Nanobody mutants against a Bacteroidota HTH hxlR-type domain-containing protein

A phenylalanine in a helix near the C-terminus, surrounded by nanobody side chains, was the most distinctive residue of this site. The target was an HTH hxlR-type domain-containing protein from Bacteroidota, and the binder was a 115-residue nanobody. All structures and effects reported here were predicted by computation, not measured.

Target sequence: MKNAKQFRSTCPLARGLDILGDKWTLLILRDIHAFGKTTYKELSQMPEKIATNTLADRLEKLTSIGLLTKTRSTKNKLVFHYHCTEKAEDLVPMIESFSKWSLKYLCEESEHADFEQVMEPVNQH

Starting nanobody: QLQLVESGGGLVQAGGSMRLSCAASRNIKAYIMGWHRQAPGKQRELVAKIDKDDTDYADSVKGRFTISRDNTKNTVYLQMNSLKVEDTAVYYCAAKTVFIPDVYWGQGTQVTVSS

In silico complex, binder last:
Amino acid sequence: MKNAKQFRSTCPLARGLDILGDKWTLLILRDIHAFGKTTYKELSQMPEKIATNTLADRLEKLTSIGLLTKTRSTKNKLVFHYHCTEKAEDLVPMIESFSKWSLKYLCEESEHADFEQVMEPVNQH
Amino acid sequence: QLQLVESGGGLVQAGGSMRLSCAASRNIKAYIMGWHRQAPGKQRELVAKIDKDDTDYADSVKGRFTISRDNTKNTVYLQMNSLKVEDTAVYYCAAKTVFIPDVYWGQGTQVTVSS
Repeated sequence: MKNAKQFRSTCPLARGLDILGDKWTLLILRDIHAFGKTTYKELSQMPEKIATNTLADRLEKLTSIGLLTKTRSTKNKLVFHYHCTEKAEDLVPMIESFSKWSLKYLCEESEHADFEQVMEPVNQH
Repeated sequence: QLQLVESGGGLVQAGGSMRLSCAASRNIKAYIMGWHRQAPGKQRELVAKIDKDDTDYADSVKGRFTISRDNTKNTVYLQMNSLKVEDTAVYYCAAKTVFIPDVYWGQGTQVTVSS
């Protein structure tokens, strides 16, 4: 990311897209940050159905550019745990805003529960 | 998925104070957290919500209740002061993020305010 040959231009938006602008990177960050997934196996089970080679490649890339840490499990040395760094956590407001835009324009109202929705009282009779 | 467990409810005299806690099973940084309550025979209503540092309250509790969060402990609190008999309800912790379609709910904790 500090290597000028990795980026198409000096535009900050373009540089962000050069590392985030695929179908999978933001979903991987979503799953680690919001759903508490830490392992390859957990991440491979995302509903969007990421291919194994794609996931492996993205995890290696995200680790190498400092968005994820990768640590070996103490219980199973064949398992690694991935966690968001502070650098990745700084992306979360943007991911949330992007998702809110998508919710407004790309989703049906019936697909998502309203947090402020009043629920029916429990019928005790 | 995300599990929420409320605690701290019980019996309190009117004018008293009580603090509810909601322990989450995972990091809650990505979630809007809230407290809802349901009195017998009434609809569940939003009492307070917190989105990062932004708080919002129902008019009936404004100035008396304070919602806060501790992301390092995965815990949300509801400090309830100047309690009234009409605050008697089951209080539910709730969590929502833009990334999922549903609201996660706790099992609730009873708060009873006696006169």

Numbering is sequential along each chain and follows no antibody scheme. At the start, target Phe115 lay against the nanobody's Ile32, His36, Leu46, Lys49, Ala94, Lys96 and Val103. Nanobody Phe99 touched a second patch around target Phe35 and Ile95, while nanobody Lys29, Lys49 and Lys52 paired with target Glu89, Glu116 and Glu96, respectively. Each mutant was made from, and compared with, the working design, meaning the best one so far.

The first mutant changed lysine 49 to tryptophan and aspartate 51 to glutamine, both in CDR2, and was predicted to be a worse binder than the start. Lys49 had rested on target Phe115 and formed a salt bridge with Glu116, which tryptophan cannot do, whereas Asp51 had no consistent contact. The mutant could not be placed reliably, so the lost charge was only a possible cause.

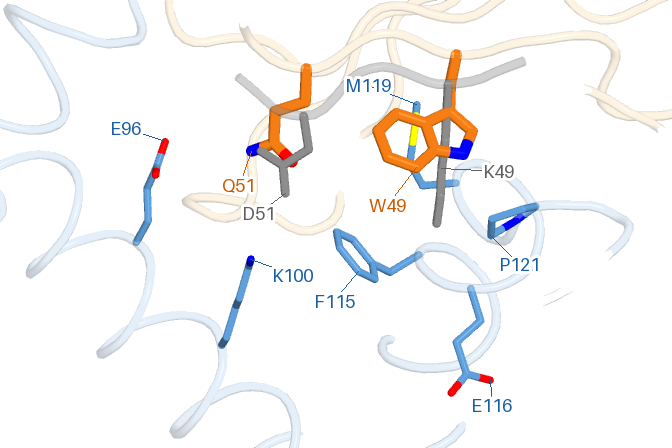
Lysine 49 to tryptophan and aspartate 51 to glutamine near target Phe115 and Glu116, with old side chains gray, new ones orange and target residues blue. Here and below, any dashes link polar atoms that lie close in one sampled model; the text follows the consensus of the predictions, so the two can differ.

With lysine 49 to methionine and lysine 52 to histidine, the complex was predicted to bind far less tightly. No dependable structure emerged. Both CDR2 lysines had paired with target glutamates, and giving up two salt bridges on this acidic surface may explain the drop.

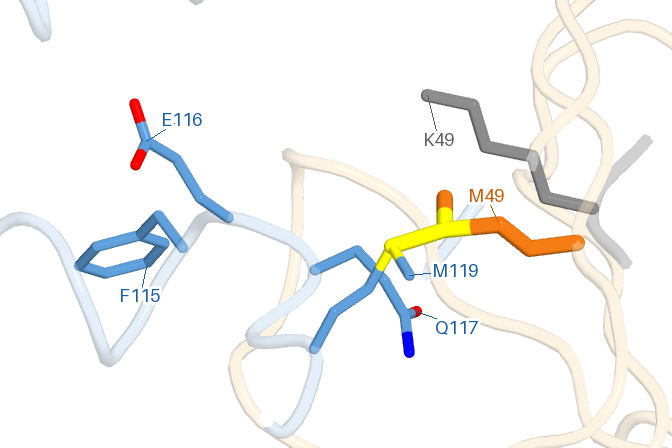
Lysine 49 to methionine beside target Phe115 and Glu116.

Tyrosine 57 to phenylalanine in CDR2, with isoleucine 100 to glycine in CDR3, was favorable for predicted binding. Neither side chain at position 57 held a contact. Ile100 had leaned on target Phe35, while Gly100 only grazed Phe35 and His112. Nanobody Val98 gained packing against target Glu96, and Lys49 against target Glu116. Removing a branched side chain may have let the loop settle, though neither mutation was tested alone. This became the working design.

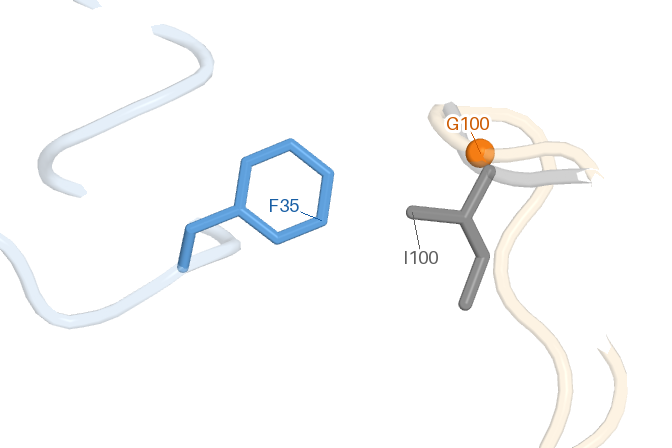
Isoleucine 100 to glycine beside target Phe35.

Judged against that design, lysine 29 to arginine with isoleucine 32 to leucine conferred essentially no change in predicted binding, and these CDR1 mutations were not kept. Leu32 lay against target Phe115 as isoleucine had. Arg29 lost the lysine's contact with target His33 and its salt bridge to Glu89, suggesting that these were dispensable.

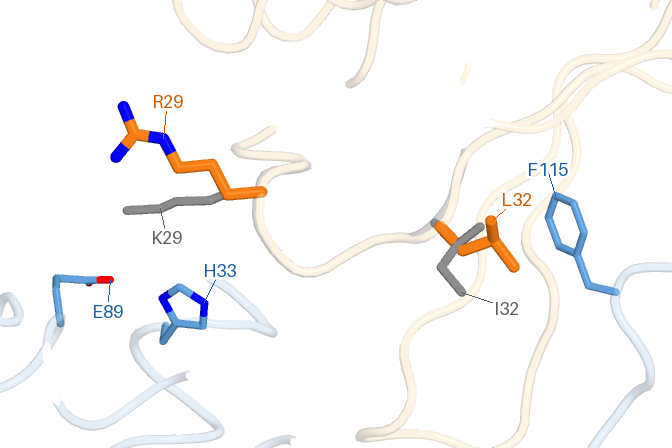
Lysine 29 to arginine and isoleucine 32 to leucine with target His33, Glu89 and Phe115.

Glycine 34 to valine in CDR1 was paired with lysine 96 to methionine in CDR3: the mutant was predicted to bind more weakly. Gly34 had scarcely reached target Phe115, and Val34 met target Val118. Met96 kept the lysine's contact with target Phe115 and added Val118 and Met119. However, the nanobody shifted, and Phe115 lost its packing with nanobody Ile32 and its backbone hydrogen bond from His36. The added hydrophobic contact apparently did not compensate.

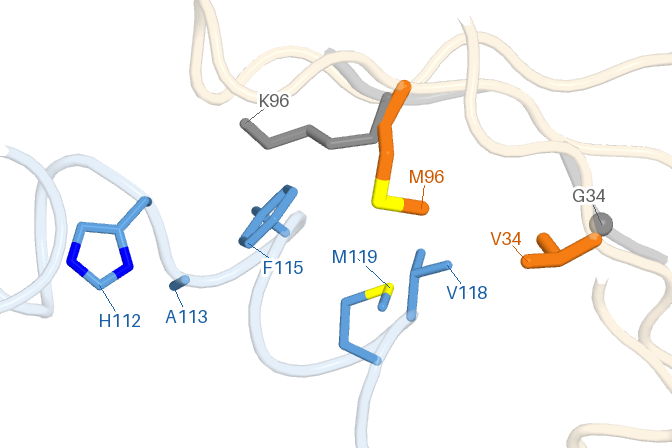
Glycine 34 to valine and lysine 96 to methionine near target Phe115, Val118 and Met119.

The mutant carrying tyrosine 31 to phenylalanine in CDR1 and threonine 97 to tryptophan in CDR3 was a far worse binder in the prediction. Tyr31 had hydrogen-bonded to the backbone of target Ala34, and Thr97 had brushed target Phe35. An indole might have crowded that spot, but there was no trustworthy structure to show it.

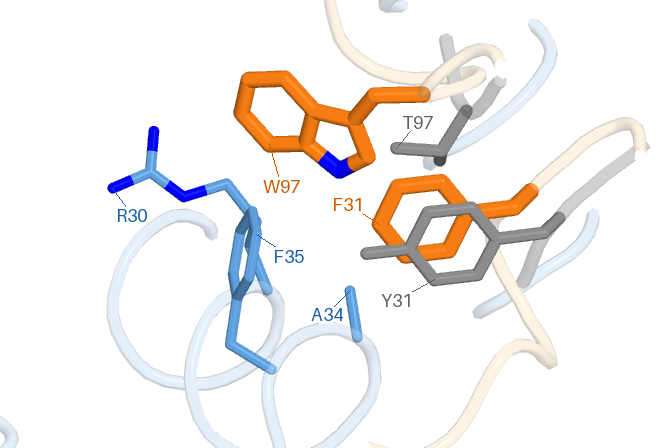
Tyrosine 31 to phenylalanine and threonine 97 to tryptophan near target Arg30, Ala34 and Phe35.

After glycine 34 to phenylalanine and lysine 49 to arginine, the modelled complex bound far less tightly. The new ring reached target Phe115 and Met119, while Arg49 touched Met119 in place of Phe115 and Glu116, forfeiting the salt bridge. Nanobody Ile32 also left Phe115, and Lys29 lost its contacts. As with valine, bulk at position 34 may have taken space that the target's ring needed.

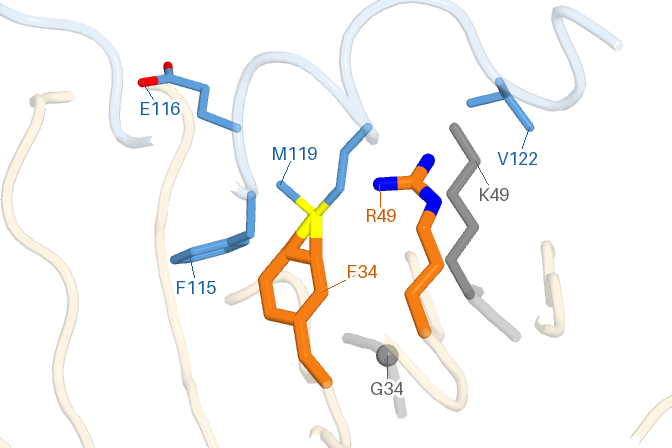
Glycine 34 to phenylalanine and lysine 49 to arginine near target Phe115, Glu116 and Met119.

Tyrosine 31 to arginine, with proline 101 to leucine in CDR3, was strongly unfavorable for predicted binding. Arg31 lost the hydrogen bond to target Ala34. Pro101 had lain against target His112 and bonded backbone to backbone with Ala113, whereas Leu101 met target Leu103, Cys107 and Glu111 in a shifted complex. Proline's rigidity may have held the loop in register.

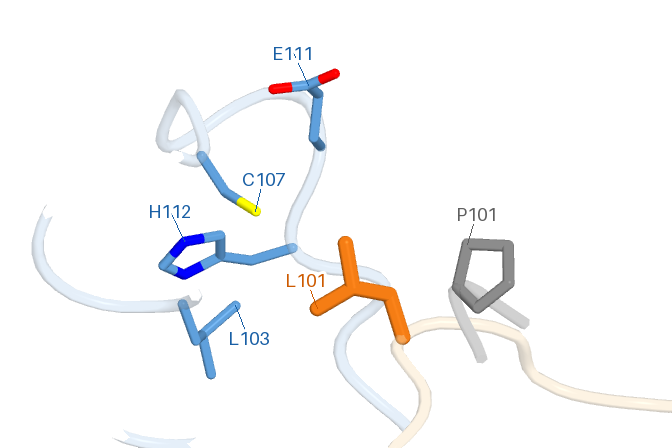
Proline 101 to leucine among target Leu103, Cys107, Glu111 and His112.

Compared with the working design, tyrosine 31 to leucine and glycine 100 to glutamate conferred diminished predicted binding. Leu31 gave up the bond to target Ala34. Glu100 gained packing against target Phe35 and a backbone hydrogen bond to His112, but nanobody Val98 and Phe99 both drew away from target Glu96. A negative charge may have suited this acidic site poorly.

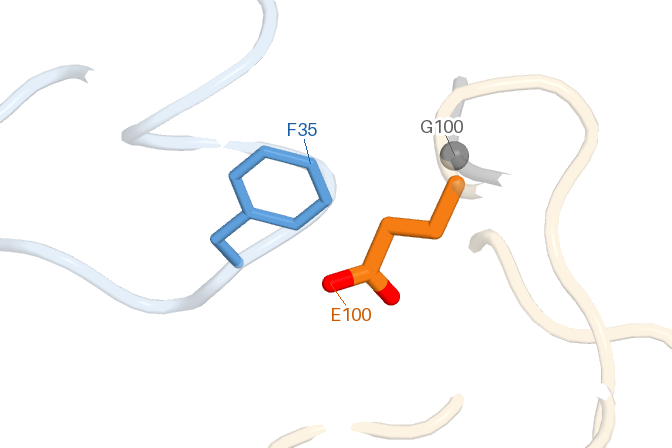
Glycine 100 to glutamate beside target Phe35.

Next came lysine 29 to tyrosine with lysine 96 to tyrosine: predicted binding was far weaker. Tyr29 still touched target His33 but could form no salt bridge. Tyr96 reached target Val118 as well as Phe115, yet the nanobody moved and its Ile32 and His36 lost hold of Phe115, much as in the Met96 mutant.

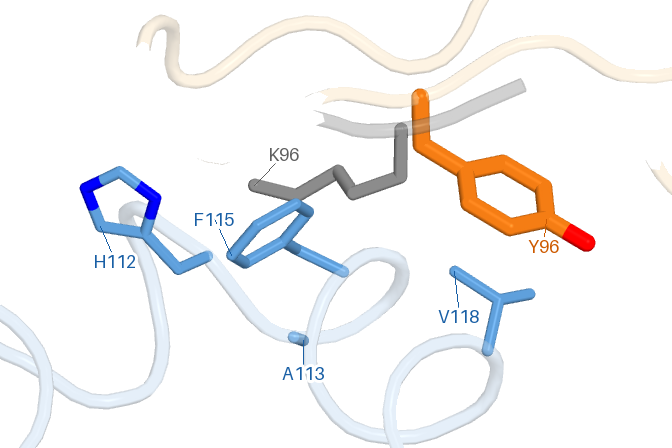
Lysine 96 to tyrosine near target His112, Phe115 and Val118.

Lysine 29 to phenylalanine and alanine 30 to glycine, in CDR1, gave a far worse predicted binder. Phe29 kept target His33 without the bridge to Glu89. Ala30 had packed against target Ala34, whereas Gly30 only skimmed target Glu96, and nanobody Phe99 lost target Phe35. Since the Arg29 mutant had tolerated losing the bridge, the new ring or a looser loop seemed likelier causes.

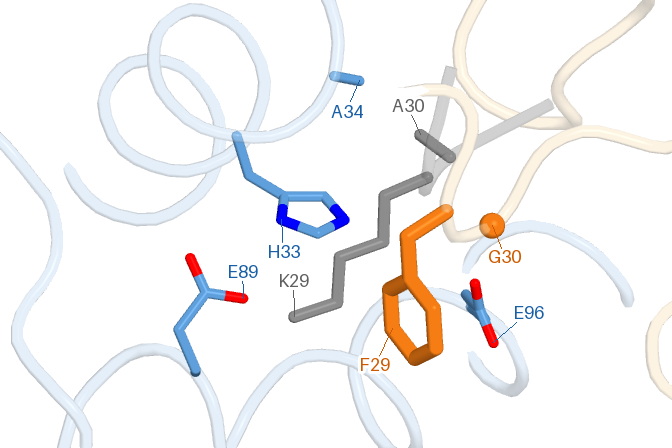
Lysine 29 to phenylalanine and alanine 30 to glycine near target His33, Ala34, Glu89 and Glu96.

With lysine 29 to valine and lysine 96 to valine, the complex was expected to bind less tightly. Val29 retained only target His33, and Val96 spread onto target Val118 and Met119 besides Phe115. Once more the nanobody shifted and His36 lost its hydrogen bond. Methionine, tyrosine and valine at position 96 all shared this pattern, hinting that the lysine helped position the target helix, although each came with a second mutation.

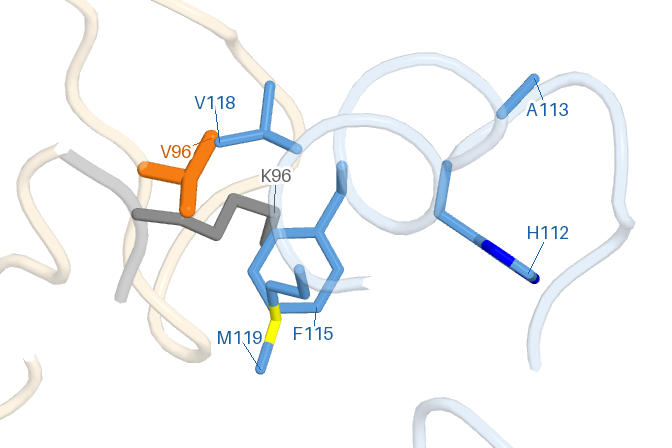
Lysine 96 to valine near target Phe115, Val118 and Met119.

Valine 98 to leucine with phenylalanine 99 to leucine, in CDR3, was highly unfavorable for computed binding. Val98 had fitted against target Glu96, Ser99 and Lys100, and Phe99 had spanned target Arg30, Ala34, Phe35, Ile95, Glu96 and Ser99. The mutant's placement was uncertain, but the result suggested that this patch required shape as well as hydrophobicity.

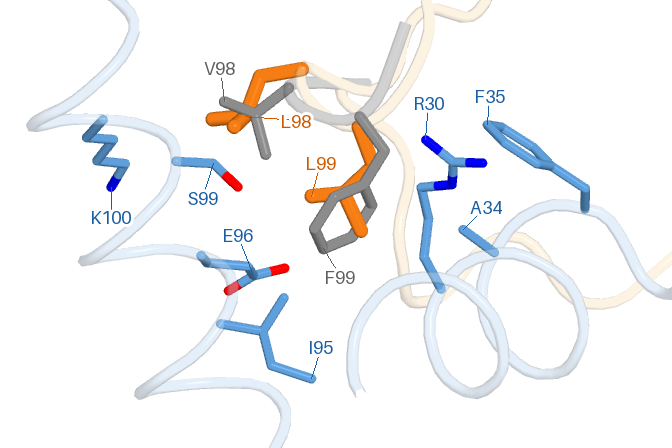
Valine 98 to leucine and phenylalanine 99 to leucine near target Phe35, Ile95, Glu96 and Ser99.

Relative to the working design, valine 98 to aspartate and aspartate 102 to methionine conferred greatly diminished predicted binding. Asp102 had made only glancing contact with target Ala113. Asp98 would put a carboxylate where valine had touched target Glu96, so repulsion was plausible, though the new contacts could not be established.

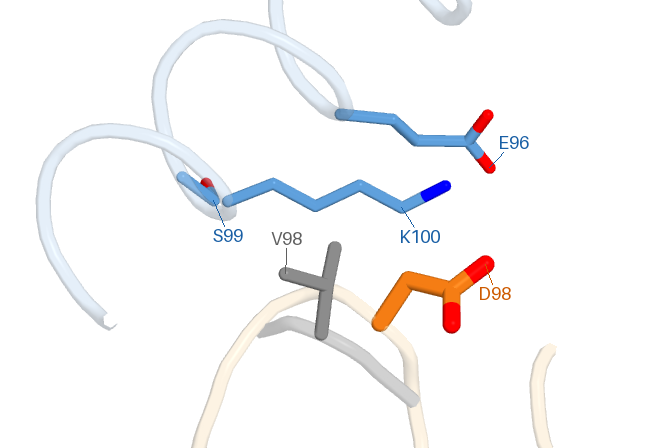
Valine 98 to aspartate beside target Glu96, Ser99 and Lys100.

Another mutant combined lysine 49 to serine with lysine 96 to glutamate: it was predicted to bind far more weakly. No reliable arrangement was found. Both lysines had flanked target Phe115, and the replacements shortened those side chains while making the surface facing target Glu116 more negative, which probably harmed both packing and charge pairing.

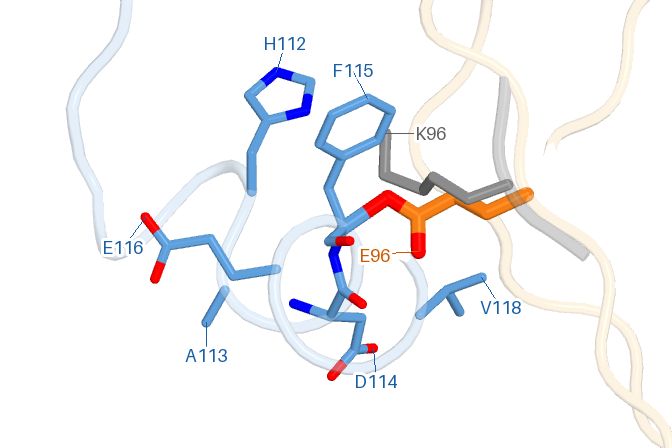
Lysine 96 to glutamate near target Asp114, Phe115 and Glu116.

The mutant with phenylalanine 99 to tyrosine and glycine 100 to tyrosine was a better predicted binder, and became the working design. Tyr99 kept the old ring's contacts except target Glu96. Tyr100 packed against target Phe35, which glycine had only grazed, and made a backbone hydrogen bond to His112. As the complex shifted, nanobody Lys96 gained target His112 and a salt bridge to Glu116, and Thr97 gained a backbone hydrogen bond to His112. This closer CDR3 fit apparently outweighed losses that included Tyr31's bond to target Ala34 and Arg26's packing against Phe35. Neither tyrosine could be credited separately.

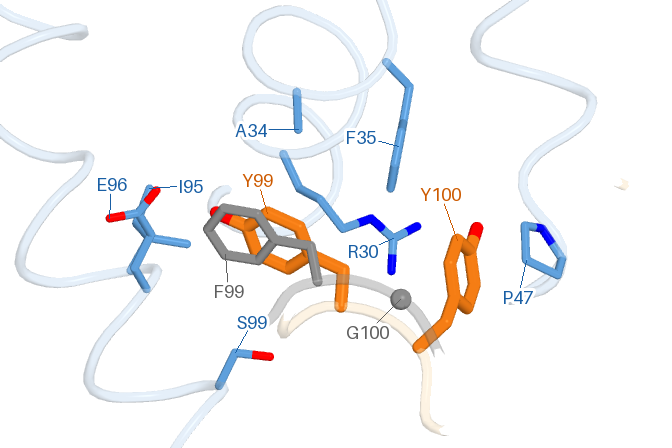
Phenylalanine 99 to tyrosine and glycine 100 to tyrosine near target Arg30, Phe35, Pro47 and Ile95.

With proline 101 to leucine and aspartate 102 to proline, the modelled complex bound far less tightly than this new working design. Pro101 had lain against target Glu109 and Ser110, its backbone bonded to Glu111. Leu101 instead packed against target Cys107, Glu111 and His112, and nanobody Lys96 and Thr97 lost His112. Pro102 removed a like charge near Glu111 but made no lasting contact. Moving the proline probably reshaped the loop.

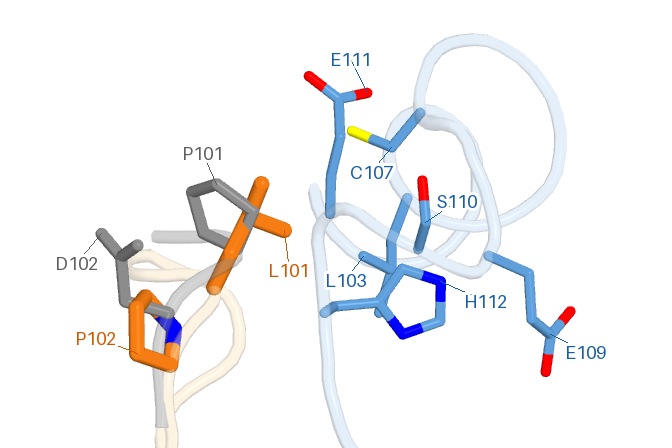
Proline 101 to leucine and aspartate 102 to proline near target Cys107, Glu111 and His112.

Valine 98 to arginine with proline 101 to tyrosine was very unfavorable for predicted binding. Both original residues had combined close packing with backbone hydrogen bonds, Val98 to target Ser99 and Pro101 to target Glu111. Larger side chains may not have fitted, although the mutant yielded no credible structure of its own.

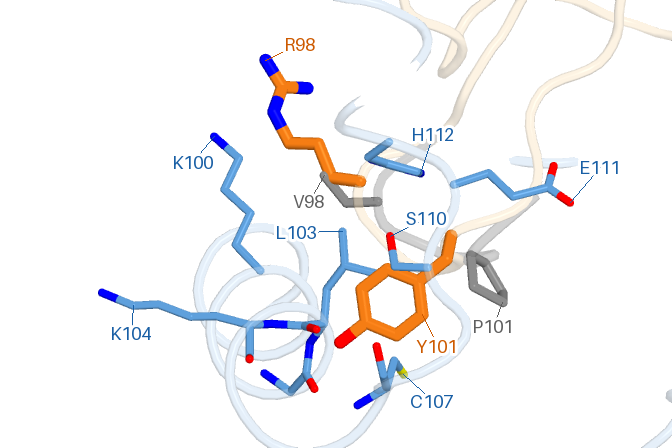
Valine 98 to arginine and proline 101 to tyrosine, overlaid on the working design's pose, near target Lys100, Leu103 and Glu111.

Judged against the working design, tyrosine 99 to phenylalanine and tyrosine 100 to aspartate conferred much diminished predicted binding. Phe99 regained target Glu96, and Asp100 still touched target Phe35 but lost the bond to His112. The complex shifted, undoing the links from nanobody Lys96 and Thr97 to His112, along with Lys96's salt bridge. As with glutamate, an acid at position 100 was a plausible but unisolated cause.

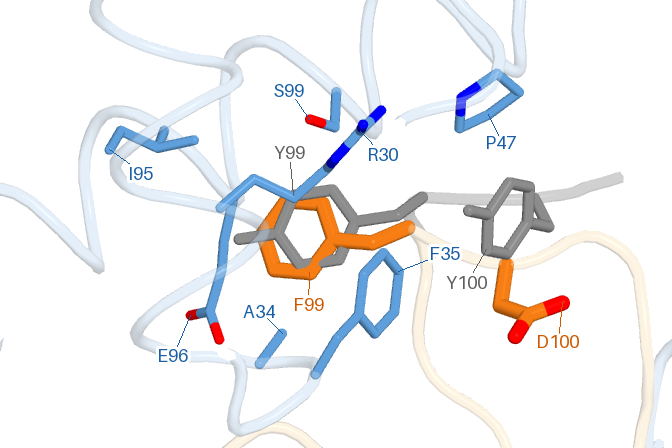
Tyrosine 99 to phenylalanine and tyrosine 100 to aspartate near target Phe35, Ile95 and Glu96.

The best design overall carried tyrosine 57 to phenylalanine, phenylalanine 99 to tyrosine and isoleucine 100 to tyrosine, the last by way of glycine. It was predicted to bind far better than the start, with moderate confidence in the modelled interface.

Final nanobody: QLQLVESGGGLVQAGGSMRLSCAASRNIKAYIMGWHRQAPGKQRELVAKIDKDDTDFADSVKGRFTISRDNTKNTVYLQMNSLKVEDTAVYYCAAKTVYYPDVYWGQGTQVTVSS

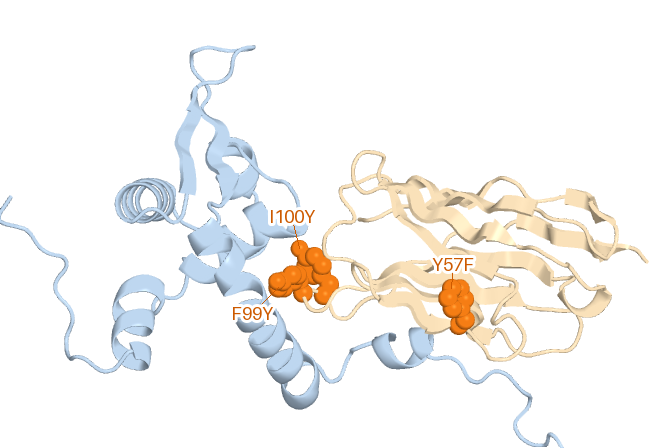
The whole final complex, with the target pale blue, the nanobody pale orange and side chains that differ from the start as orange spheres.

The predictions favored a binder that held two patches together. Target Phe115 was enclosed by the nanobody's aliphatic residue 32, His36, Ala94 and Val103, with Gly34 apparently leaving room. Lysines at nanobody positions 49 and 96 suited this patch, laying their chains against the ring and their charges against target Glu116, while Lys52 paired with target Glu96. Around target Phe35, Ile95 and Ser99, the favored CDR3 had a compact valine at 98 and aromatic rings at 99 and 100, best as two tyrosines. Proline followed at 101, and the loop made backbone hydrogen bonds to target Ser99, Glu111 and His112.

Because mutations came in pairs, advice on single positions remains an inference. The predictions disfavored bulk at nanobody positions 34 and 97, acids at 96, 98 and 100, and replacement of Tyr31, Lys49, Lys96, Val98 or Pro101. They also disfavored extra hydrophobic contact with target Val118 and Met119 when it came at the expense of the fit around Phe115.